The surface we are looking at is mostly helical, with oily and aromatic side chains scattered among glutamates and other polar residues. It belongs to a DUF721 domain-containing protein from a Patescibacteria bacterium, and the binder covering it is an antibody Fv. All the structures and binding effects here are computed, and would need confirming by experiment.

The target: MFEPISRIISKRADRFSFKREILAVEVCQIWPKIIARLFNKETVDYTKALSFRDGVLIVRVQSPALMQEFQIENENIIASLNREARKNIIQKIIYKM

The starting antibody: VH: EVQLQQSGPELVKPGASVKMSCKASGYTFTNHVMHWVKQKPGQGLEWIGYINPKNGKIKYNEKFKGKATLTSDKSSSTAYMELSSLTSEDSAVYYCARSFVVFYWGQGTLVTVSA VL: DIVMTQSPATLSVTPGDRVSLSCRASQSSIFNVHWYRQKSHESPRLLIKYAKQLESGIPSRFSGSGSGSDFTLSINSVEPEDVGVYYCQNTAQLPYTFGSGTKLEIK

Backbone model:
């Protein structure tokens, strides 16, 4: 029995969406590990990784001092996240209050 | 091993300019901002500012705006600081320091301003 | 600017003494305070980051405490190699600022 082309295309789209969702979860789970290692455990409590899509990680930071420090250390944070992910997938971080 | 090798001591006249260098090795130069710090002989430490070598963003301590100019060269992994219109108040050791939240310091560049 | 006030200015001790160095921030720094030691003719060396975290390679006789505006560096049992000037640093806001230093001497 042959599957219709529309169903084959739909299965590929579902697989890509599922893979993208898994990647977003993995990246968001890496964030607190890296922040605890680079900074400390207390710093993690002021942050929340909100989403990851198309190379962009969005993070909420509930401290003006830490937001400034993260912006200064942005390149180091990106490099550390990518090293933990073992691939070069995070391109940019957007920090929100 | 992270290393910051700074240029040698400078003896300069008042009113002149001096440009010093800080060559980085042992890490990816563009992954960290470079800070500069002044220490007058026998005195404490003053933060001058930083440069981000990836995008060229600079932040100065207001006290040093117009005195210090920060630049960097990605291809040589080197940060530079130029001090202009030198006076005896500029006589100090100048450190570069790689940021990772806190500083990893170069060995310092002594600048002596003397007539 | 956040002013970092260190005390005492000079501390003369005998090896084996327990010492405490004080650093007070003029505004709350939460925990964005770091401690350095500078030996004669050397660049500063990081000892403690974020008020309490001992840097790798620093002897366990060093410890840090405090939060908000009051911070303490402690040396459990001073050794002759601990001679130098100790600086605290604020990174809670720009400009980054340093305390005036505490000079540790051996009697």
């Amino acid at each position: 029995m042959f599957e219709p082309i529309s169903r084959i295309i739909s299965k590929r789209a579902d697989r890509f969406s599922f893979k993208r969702e898994i990647l977003a979860v993995e990246v968001c789970q890496i964030w607190p590990k890296i922040i605890a290692r680079l900074f400390n455990k207390e710093t993690v409590d002021y942050t929340k990784a909100l989403s990851f899509r198309d190379g962009v990680l969005i993070v909420r930071v509930q401290s003006p001092a830490l937001m400034q420090e993260f912006q200064i250390e942005n390149e180091n944070i990106i490099a550390s996240l990518n090293r933990e992910a073992r691939k070069n997938i995070i391109q940019k971080i957007i920090y929100k209050m | 091993e992270v290393q910051l090798q700074q240029s040698g001591p400078e003896l300069v006249k008042p009113g002149a300019s001096v440009k010093m260098s800080c060559k980085a090795s042992g890490y990816t130069f563009t992954n960290h901002v470079m800070h500069w710090v002044k220490q007058k002989p026998g005195q404490g430490l003053e933060w001058i500012g930083y440069i981000n070598p990836k995008n060229g963003k600079i932040k100065y301590n207001e006290k040093f705006k117009g005195k210090a100019t920060l630049t960097s060269d990605k291809s040589s992994s080197t940060a530079y600081m130029e001090l202009s219109s030198l006076t005896s108040e500029d006589s100090a050791v100048y450190y570069c320091a790689r940021s990772f939240v806190v500083f990893y310091w170069g060995q310092g560049t002594l600048v002596t301003v003397s007539a | 600017d956040i002013v970092m006030t260190q005390s005492p200015a000079t501390l003369s001790v005998t090896p084996g003494d327990r010492v405490s160095l004080s650093c007070r921030a003029s505004q709350s720094s939460i925990f964005n305070v770091h401690w350095y030691r500078q030996k004669s003719h050397e660049s500063p060396r990081l000892l403690i980051k974020y008020a309490k975290q001992l840097e790798s390679g620093i002897p366990s006789r060093f410890s840090g405490s405090g939060s908000g505006s009051d911070f303490t560096l402690s040396i459990n049992s001073v050794e002759p190699e601990d001679v130098g000037v100790y600086y605290c640093q604020n990174t809670a806001q720009l400009p980054y600022t340093f305390g005036s230093g505490t000079k540790l001497e051996i009697k």

H: marks the heavy chain, L: the light chain, and target residues have no prefix. Numbering runs sequentially along each chain. Every step is made on the best design so far, the working design, and compared with it.

At the outset, the heavy chain lies against L38, F39 and the helical stretch from I72 to N76. The light chain covers F39, E42, Y46, L66, Q68 and E69.

We begin with H:K57D, in CDR-H2, and predicted affinity rises. Neither the lysine nor the aspartate keeps in contact with the target, although across the interface L:I30 now rests on L66. The contacts offer no clear explanation for the benefit of this charge reversal. The aspartate joins the working design.

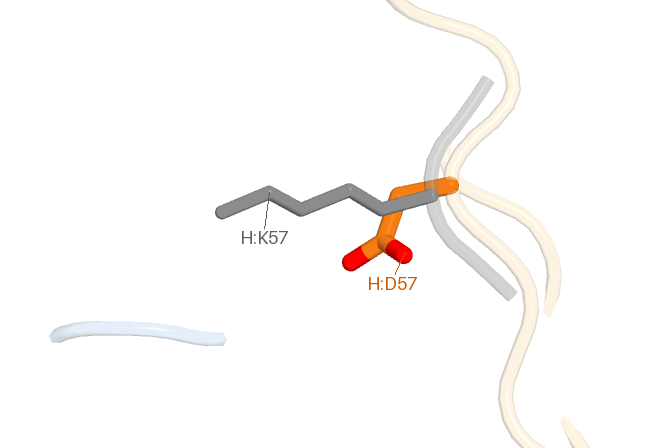
H:K57D, with no target residue near enough to draw; in the close-ups, old side chains are gray, new ones orange and target residues blue. In every panel, a dashed line is a polar contact in that particular model; the description keeps to bonds found in a majority of the models.

Next comes H:V33Y/H:F100I, a far poorer predicted binder. In the working design, H:V33 of CDR-H1 sits against I72, and H:F100 of CDR-H3 against L38 and N76. The variant has no reliable placement on the target. A tyrosine may be too big for the valine's space, but we cannot separate that from the loss of the phenylalanine ring.

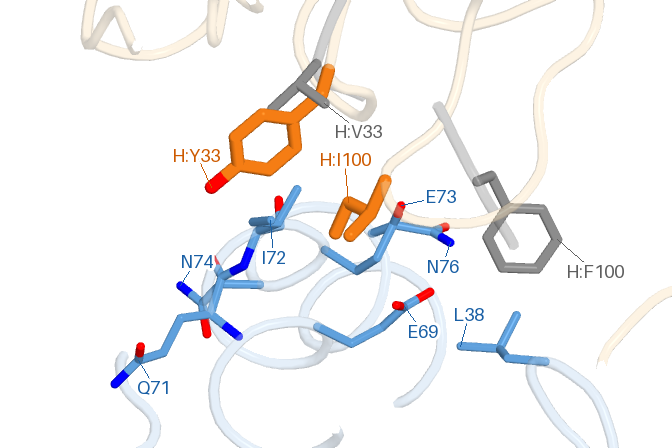
H:V33Y/H:F100I laid onto the earlier design's pose, with target L38, I72, E73 and N76.

With H:Y50K/L:Y50N, the antibody is much less likely to bind, by the model. Each CDR2 gives up a tyrosine: the heavy one lay on I72, while the light one covered F39 and N40 and hydrogen-bonded to E69. No trustworthy complex emerges. Lysine and asparagine are plausibly poor substitutes for flat rings against hydrophobic side chains.

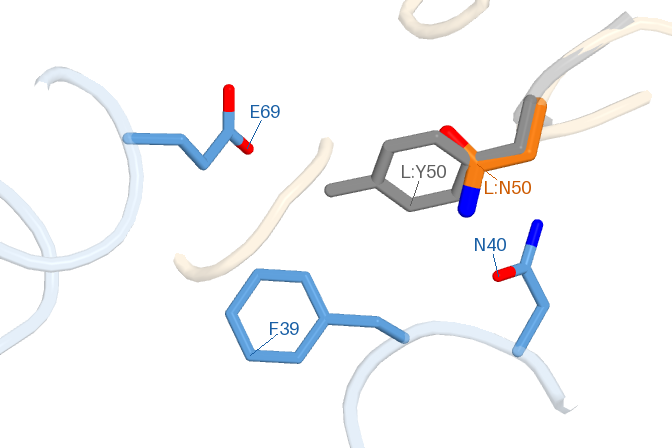
L:Y50N superimposed on the earlier design's pose, beside target F39, N40 and E69.

The pair L:I30L/L:Q53N comes out ahead in the prediction. In CDR-L1, isoleucine rested on L66, and leucine, branching farther from the backbone, reaches Y46 as well. In CDR-L2, glutamine only grazed F39 and N40, whereas the shorter asparagine settles against N40 and hydrogen-bonds to it. Either improved fit could account for the gain, and both edits go forward.

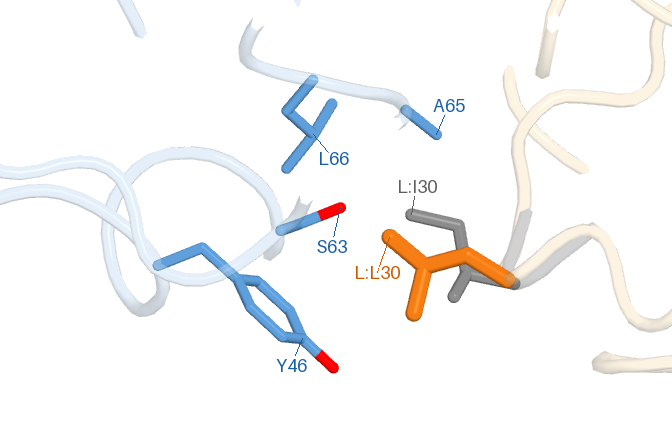
L:I30L among target Y46, S63, A65 and L66.

Now take H:N52Y/H:V101L, for which predicted affinity falls sharply. H:N52 in CDR-H2 only brushed E75, while H:V101 in CDR-H3 was tucked against L38 and F39. Both replacements are larger, and the model cannot settle on a binding position. Crowding is a reasonable guess, at either site.

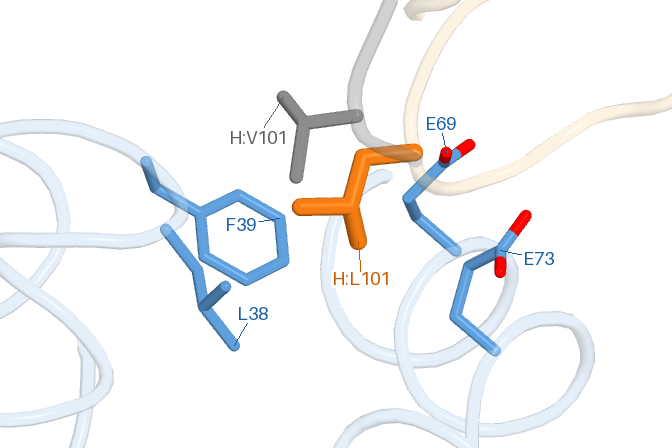
H:V101L with target L38, F39, E69 and E73.

H:F100D/L:N32L is expected to enhance affinity. In CDR-L1, position 32 trades a hydrogen bond with E69 for leucine packing on A65 and L66, a natural hydrophobic match. Heavy position 100 gives up its ring on L38 and N76 for an aspartate that hydrogen-bonds to N76, though its charge lies uncomfortably near E73.

The neighbors adjust too. H:V101 gains packing on E73, L:L94 on Q68, and the framework residue L:K49 bonds to the backbone of F39, while L:Y50 stops packing on E69. We keep both edits, without knowing whether the aspartate helps or is merely carried by the leucine.

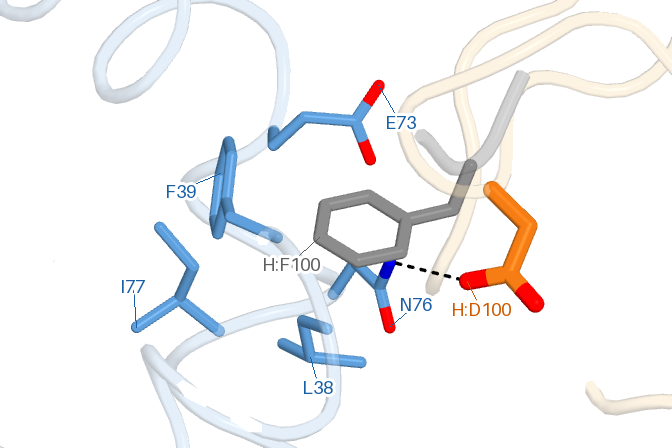
H:F100D near target L38, F39, E73, N76 and I77.

Returning to CDR-H2, H:D57N leaves predicted affinity about level. Neither side chain has a lasting target contact. Elsewhere, H:N52 gains a hydrogen bond to E75 and L:K52 loses a salt bridge with E42. A negative charge thus seems unnecessary at 57, so the earlier gain may have come from removing lysine. The aspartate stays.

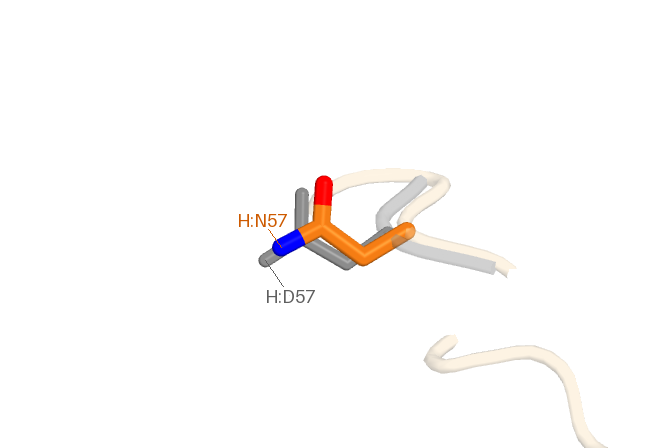
H:D57N, with no target residue close enough to show.

H:T30P/L:Y50E comes out far behind in the prediction. The CDR-H1 threonine hardly met E75, but the light-chain tyrosine lay across F39 and N40, and the variant finds no dependable pose. Glutamate would remove that ring and bring negative charge near E69. Proline could also distort its loop, so the cause remains open.

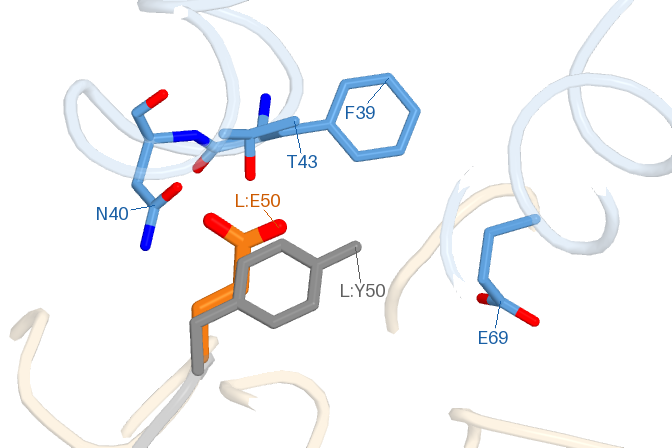
L:Y50E laid onto the earlier design's pose, with target F39, N40, T43 and E69.

For H:Y50K/H:D100N, the model makes binding much less likely. Asparagine should remove the repulsion from E73 and could still bond to N76, yet no credible complex forms. Both variants carrying H:Y50K have fared this way, which points toward the lost tyrosine on I72, although that edit is never tested alone.

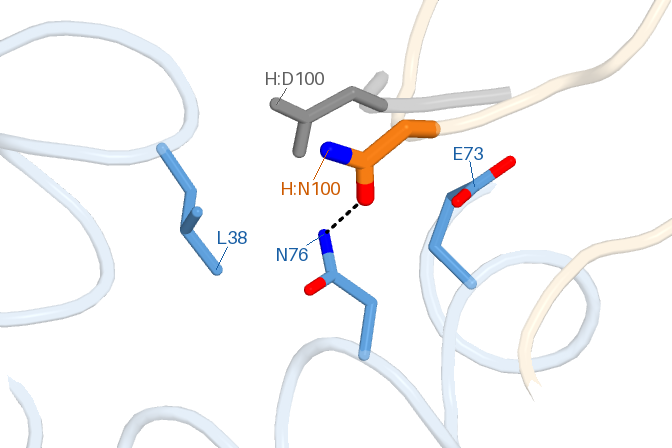
H:D100N beside target L38, E73 and N76.

The single edit H:K54N makes little difference to predicted affinity. This CDR-H2 lysine lay against E75 and formed a salt bridge with it. Asparagine keeps the packing and offers a hydrogen bond instead, while H:N52 also bonds to E75 and H:N31 slips off A79. Neutral polar partners apparently serve this glutamate about as well. We retain the lysine.

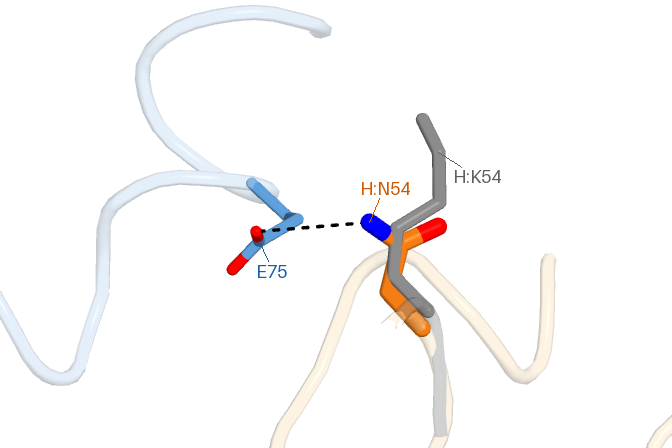
H:K54N next to target E75.

In the same loop, H:N52Q is an equally good predicted binder, or nearly so. Glutamine's extra methylene turns a glancing touch on E75 into real packing. That seems to be worth little against a flexible, charged side chain, and the working design is unchanged.

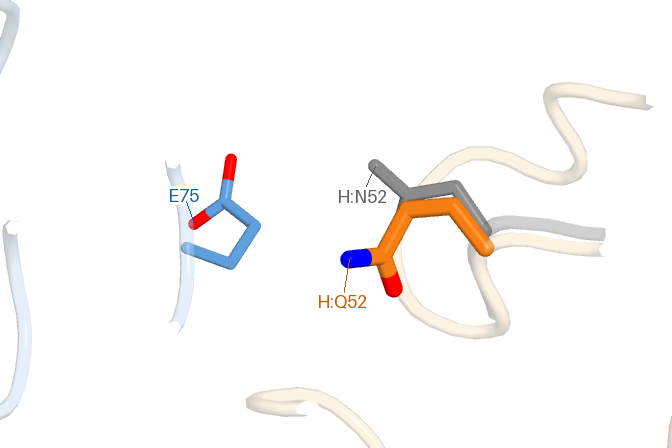
H:N52Q alongside target E75.

L:L30F/L:Y50W is expected to reduce affinity. Locally, the bigger rings look promising: phenylalanine touches L66 as well as Y46, and tryptophan keeps F39 and N40 while bonding to the F39 backbone. But L:F31 loses Y46, and L:K49 loses its hydrogen bonds to the backbone of L38 and F39. The added bulk may be displacing neighbors that already fit.

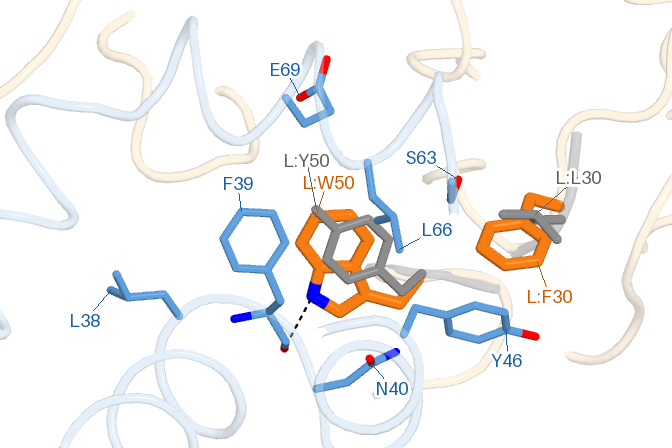
L:L30F/L:Y50W with target L38, F39, N40, Y46, L66 and E69.

When we try H:N31A/L:L94Y, predicted affinity falls. In CDR-H1, alanine preserves the backbone-to-backbone hydrogen bond with N76 but no longer reaches A79. In CDR-L3, leucine spanned Q68 and I72, and tyrosine holds only Q68. Each edit sheds some packing, and losing the hydrophobic contact with I72 may be the greater cost.

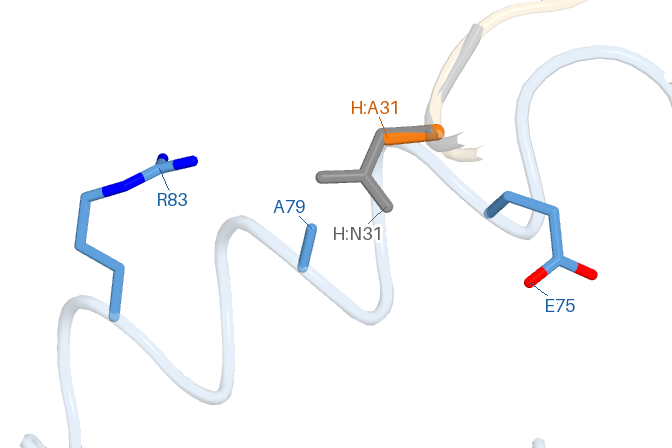
H:N31A near target E75, A79 and R83.

L:Y50F/L:Q93A is a much poorer predicted binder. Phenylalanine still covers F39 and N40, and position 93, in CDR-L3, skims Q68 with either side chain. The differences lie nearby: L:K49 lets go of the L38 and F39 backbone, and L:N53 loses its bond to N40. Perhaps the tyrosine hydroxyl helps position this polar network, though the alanine could contribute too.

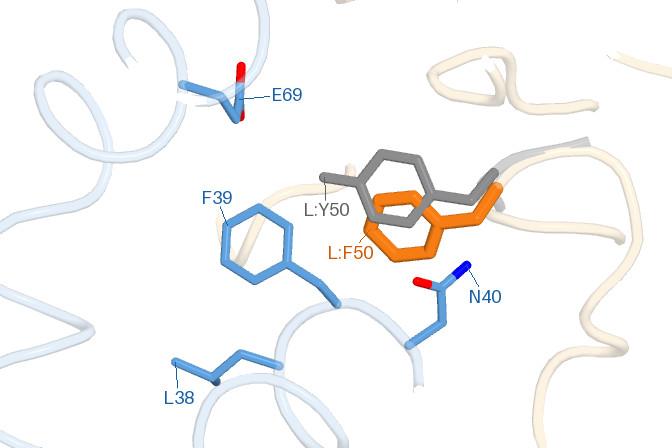
L:Y50F with target L38, F39, N40 and E69.

With H:H35N/H:D100E, the antibody drops far behind in the prediction and has no convincing pose. H:H35, in CDR-H1, made only marginal contact with I72, but may support the loops around it. Lengthening the aspartate could spoil its bond to N76 while keeping a negative charge by E73. Either edit could be responsible.

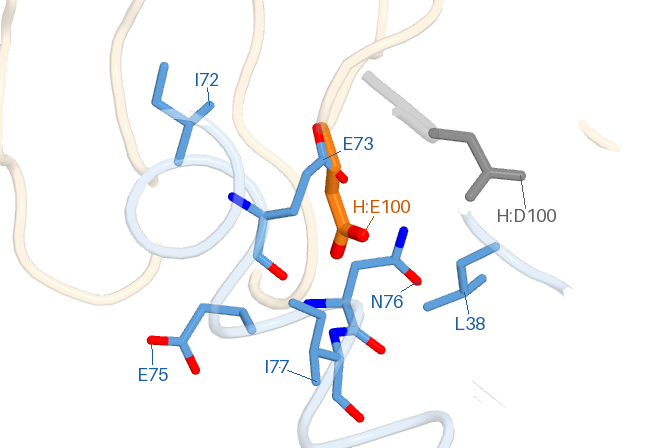
H:D100E superimposed on the earlier design's pose, among target L38, I72, E73, E75, N76 and I77.

On its own, L:F31V is expected to reduce affinity greatly. This CDR-L1 phenylalanine spread over E42, T43, Y46 and L66, and valine manages only a faint touch on E42. L:K49 also loses its hold on the L38 and F39 backbone. Here we can assign the effect to one position: being hydrophobic seems insufficient without the ring's breadth and reach.

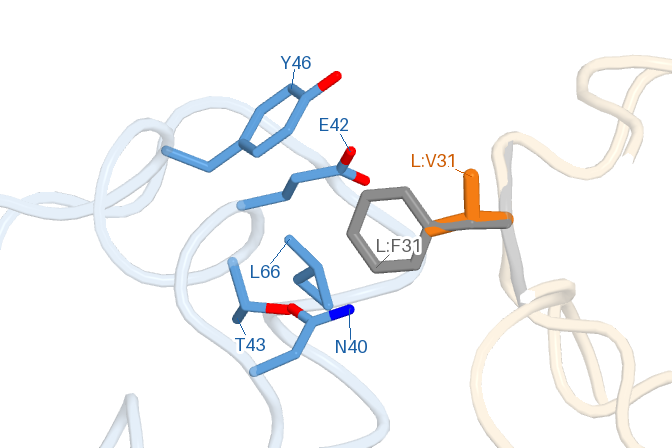
L:F31V facing target N40, E42, T43, Y46 and L66.

H:T30I/H:S99K finishes roughly even in the prediction. Position 30 remains at the fringe of E75. In CDR-H3, serine's hydrogen bond to E73 gives way to lysine salt bridges with E69 and E73, while L:K49 loses its bond to the F39 backbone. That loss, or the cost of stripping water from the charges, may cancel the attraction. Neither edit is kept.

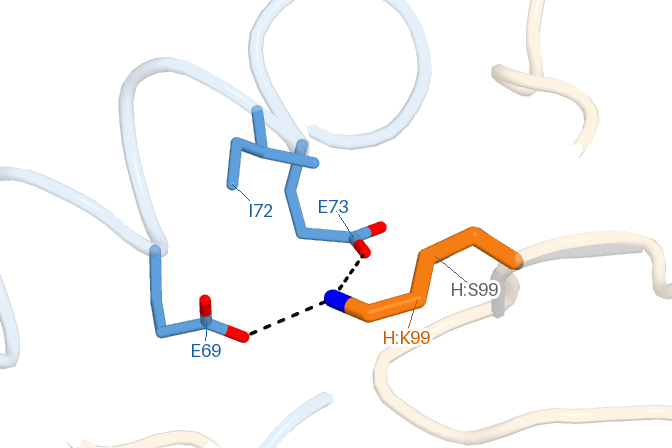
H:S99K with target E69, I72 and E73.

With H:N31S, predicted affinity holds about steady. The backbone bond to N76 survives and the packing on A79 goes, just as with alanine. This suggests that A79 matters little, and that L:L94Y was the likelier problem in the earlier pair. The asparagine stays.

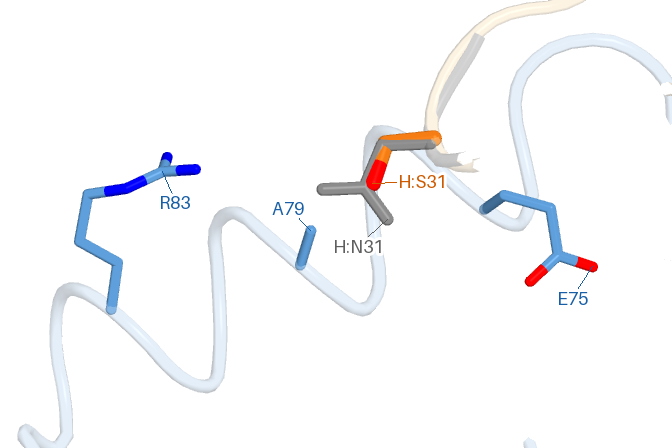
H:N31S near target E75, A79 and R83.

The best design overall therefore carries H:K57D/H:F100D/L:I30L/L:N32L/L:Q53N. It is a far better predicted binder than the starting antibody, and the model is confident of its interface.

Its sequence: VH: EVQLQQSGPELVKPGASVKMSCKASGYTFTNHVMHWVKQKPGQGLEWIGYINPKNGDIKYNEKFKGKATLTSDKSSSTAYMELSSLTSEDSAVYYCARSDVVFYWGQGTLVTVSA VL: DIVMTQSPATLSVTPGDRVSLSCRASQSSLFLVHWYRQKSHESPRLLIKYAKNLESGIPSRFSGSGSGSDFTLSINSVEPEDVGVYYCQNTAQLPYTFGSGTKLEIK

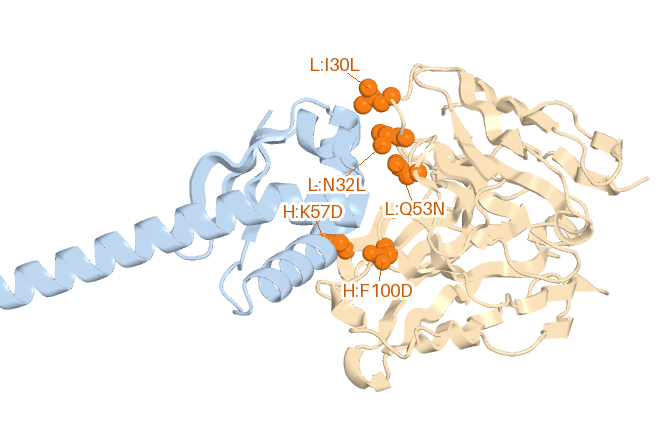
The whole final complex, with the target pale blue, the binder pale orange and the side chains that differ from the start as orange spheres.

So what does this target want? The predictions favor hydrophobic cover over Y46, A65 and L66, with a broad ring at L:F31 and leucines on either side at L:L30 and L:L32. Around L38, F39 and N40 they favor the tyrosine at L:Y50, the compact H:V101, and hydrogen bonds from L:K49 and L:N53. I72 appears best served by the ring of H:Y50 and the leucine at L:L94. Apart from L:F31, these preferences rest on paired edits and modelled contacts.

N76 takes a backbone bond from H:N31 and a hydrogen bond from H:D100, whose individual worth is unresolved. The glutamates look more accommodating: neutral polar partners do about as well in the model as added salt bridges at E73 and E75. At heavy position 57, aspartate or asparagine is favored over lysine.

The predictions argue against shrinking L:F31, replacing either tyrosine at position 50, or forcing larger side chains into places that are already filled. Above all, they favor edits that leave the neighbors' contacts intact, especially the hydrogen bonds to the backbone of L38 and F39.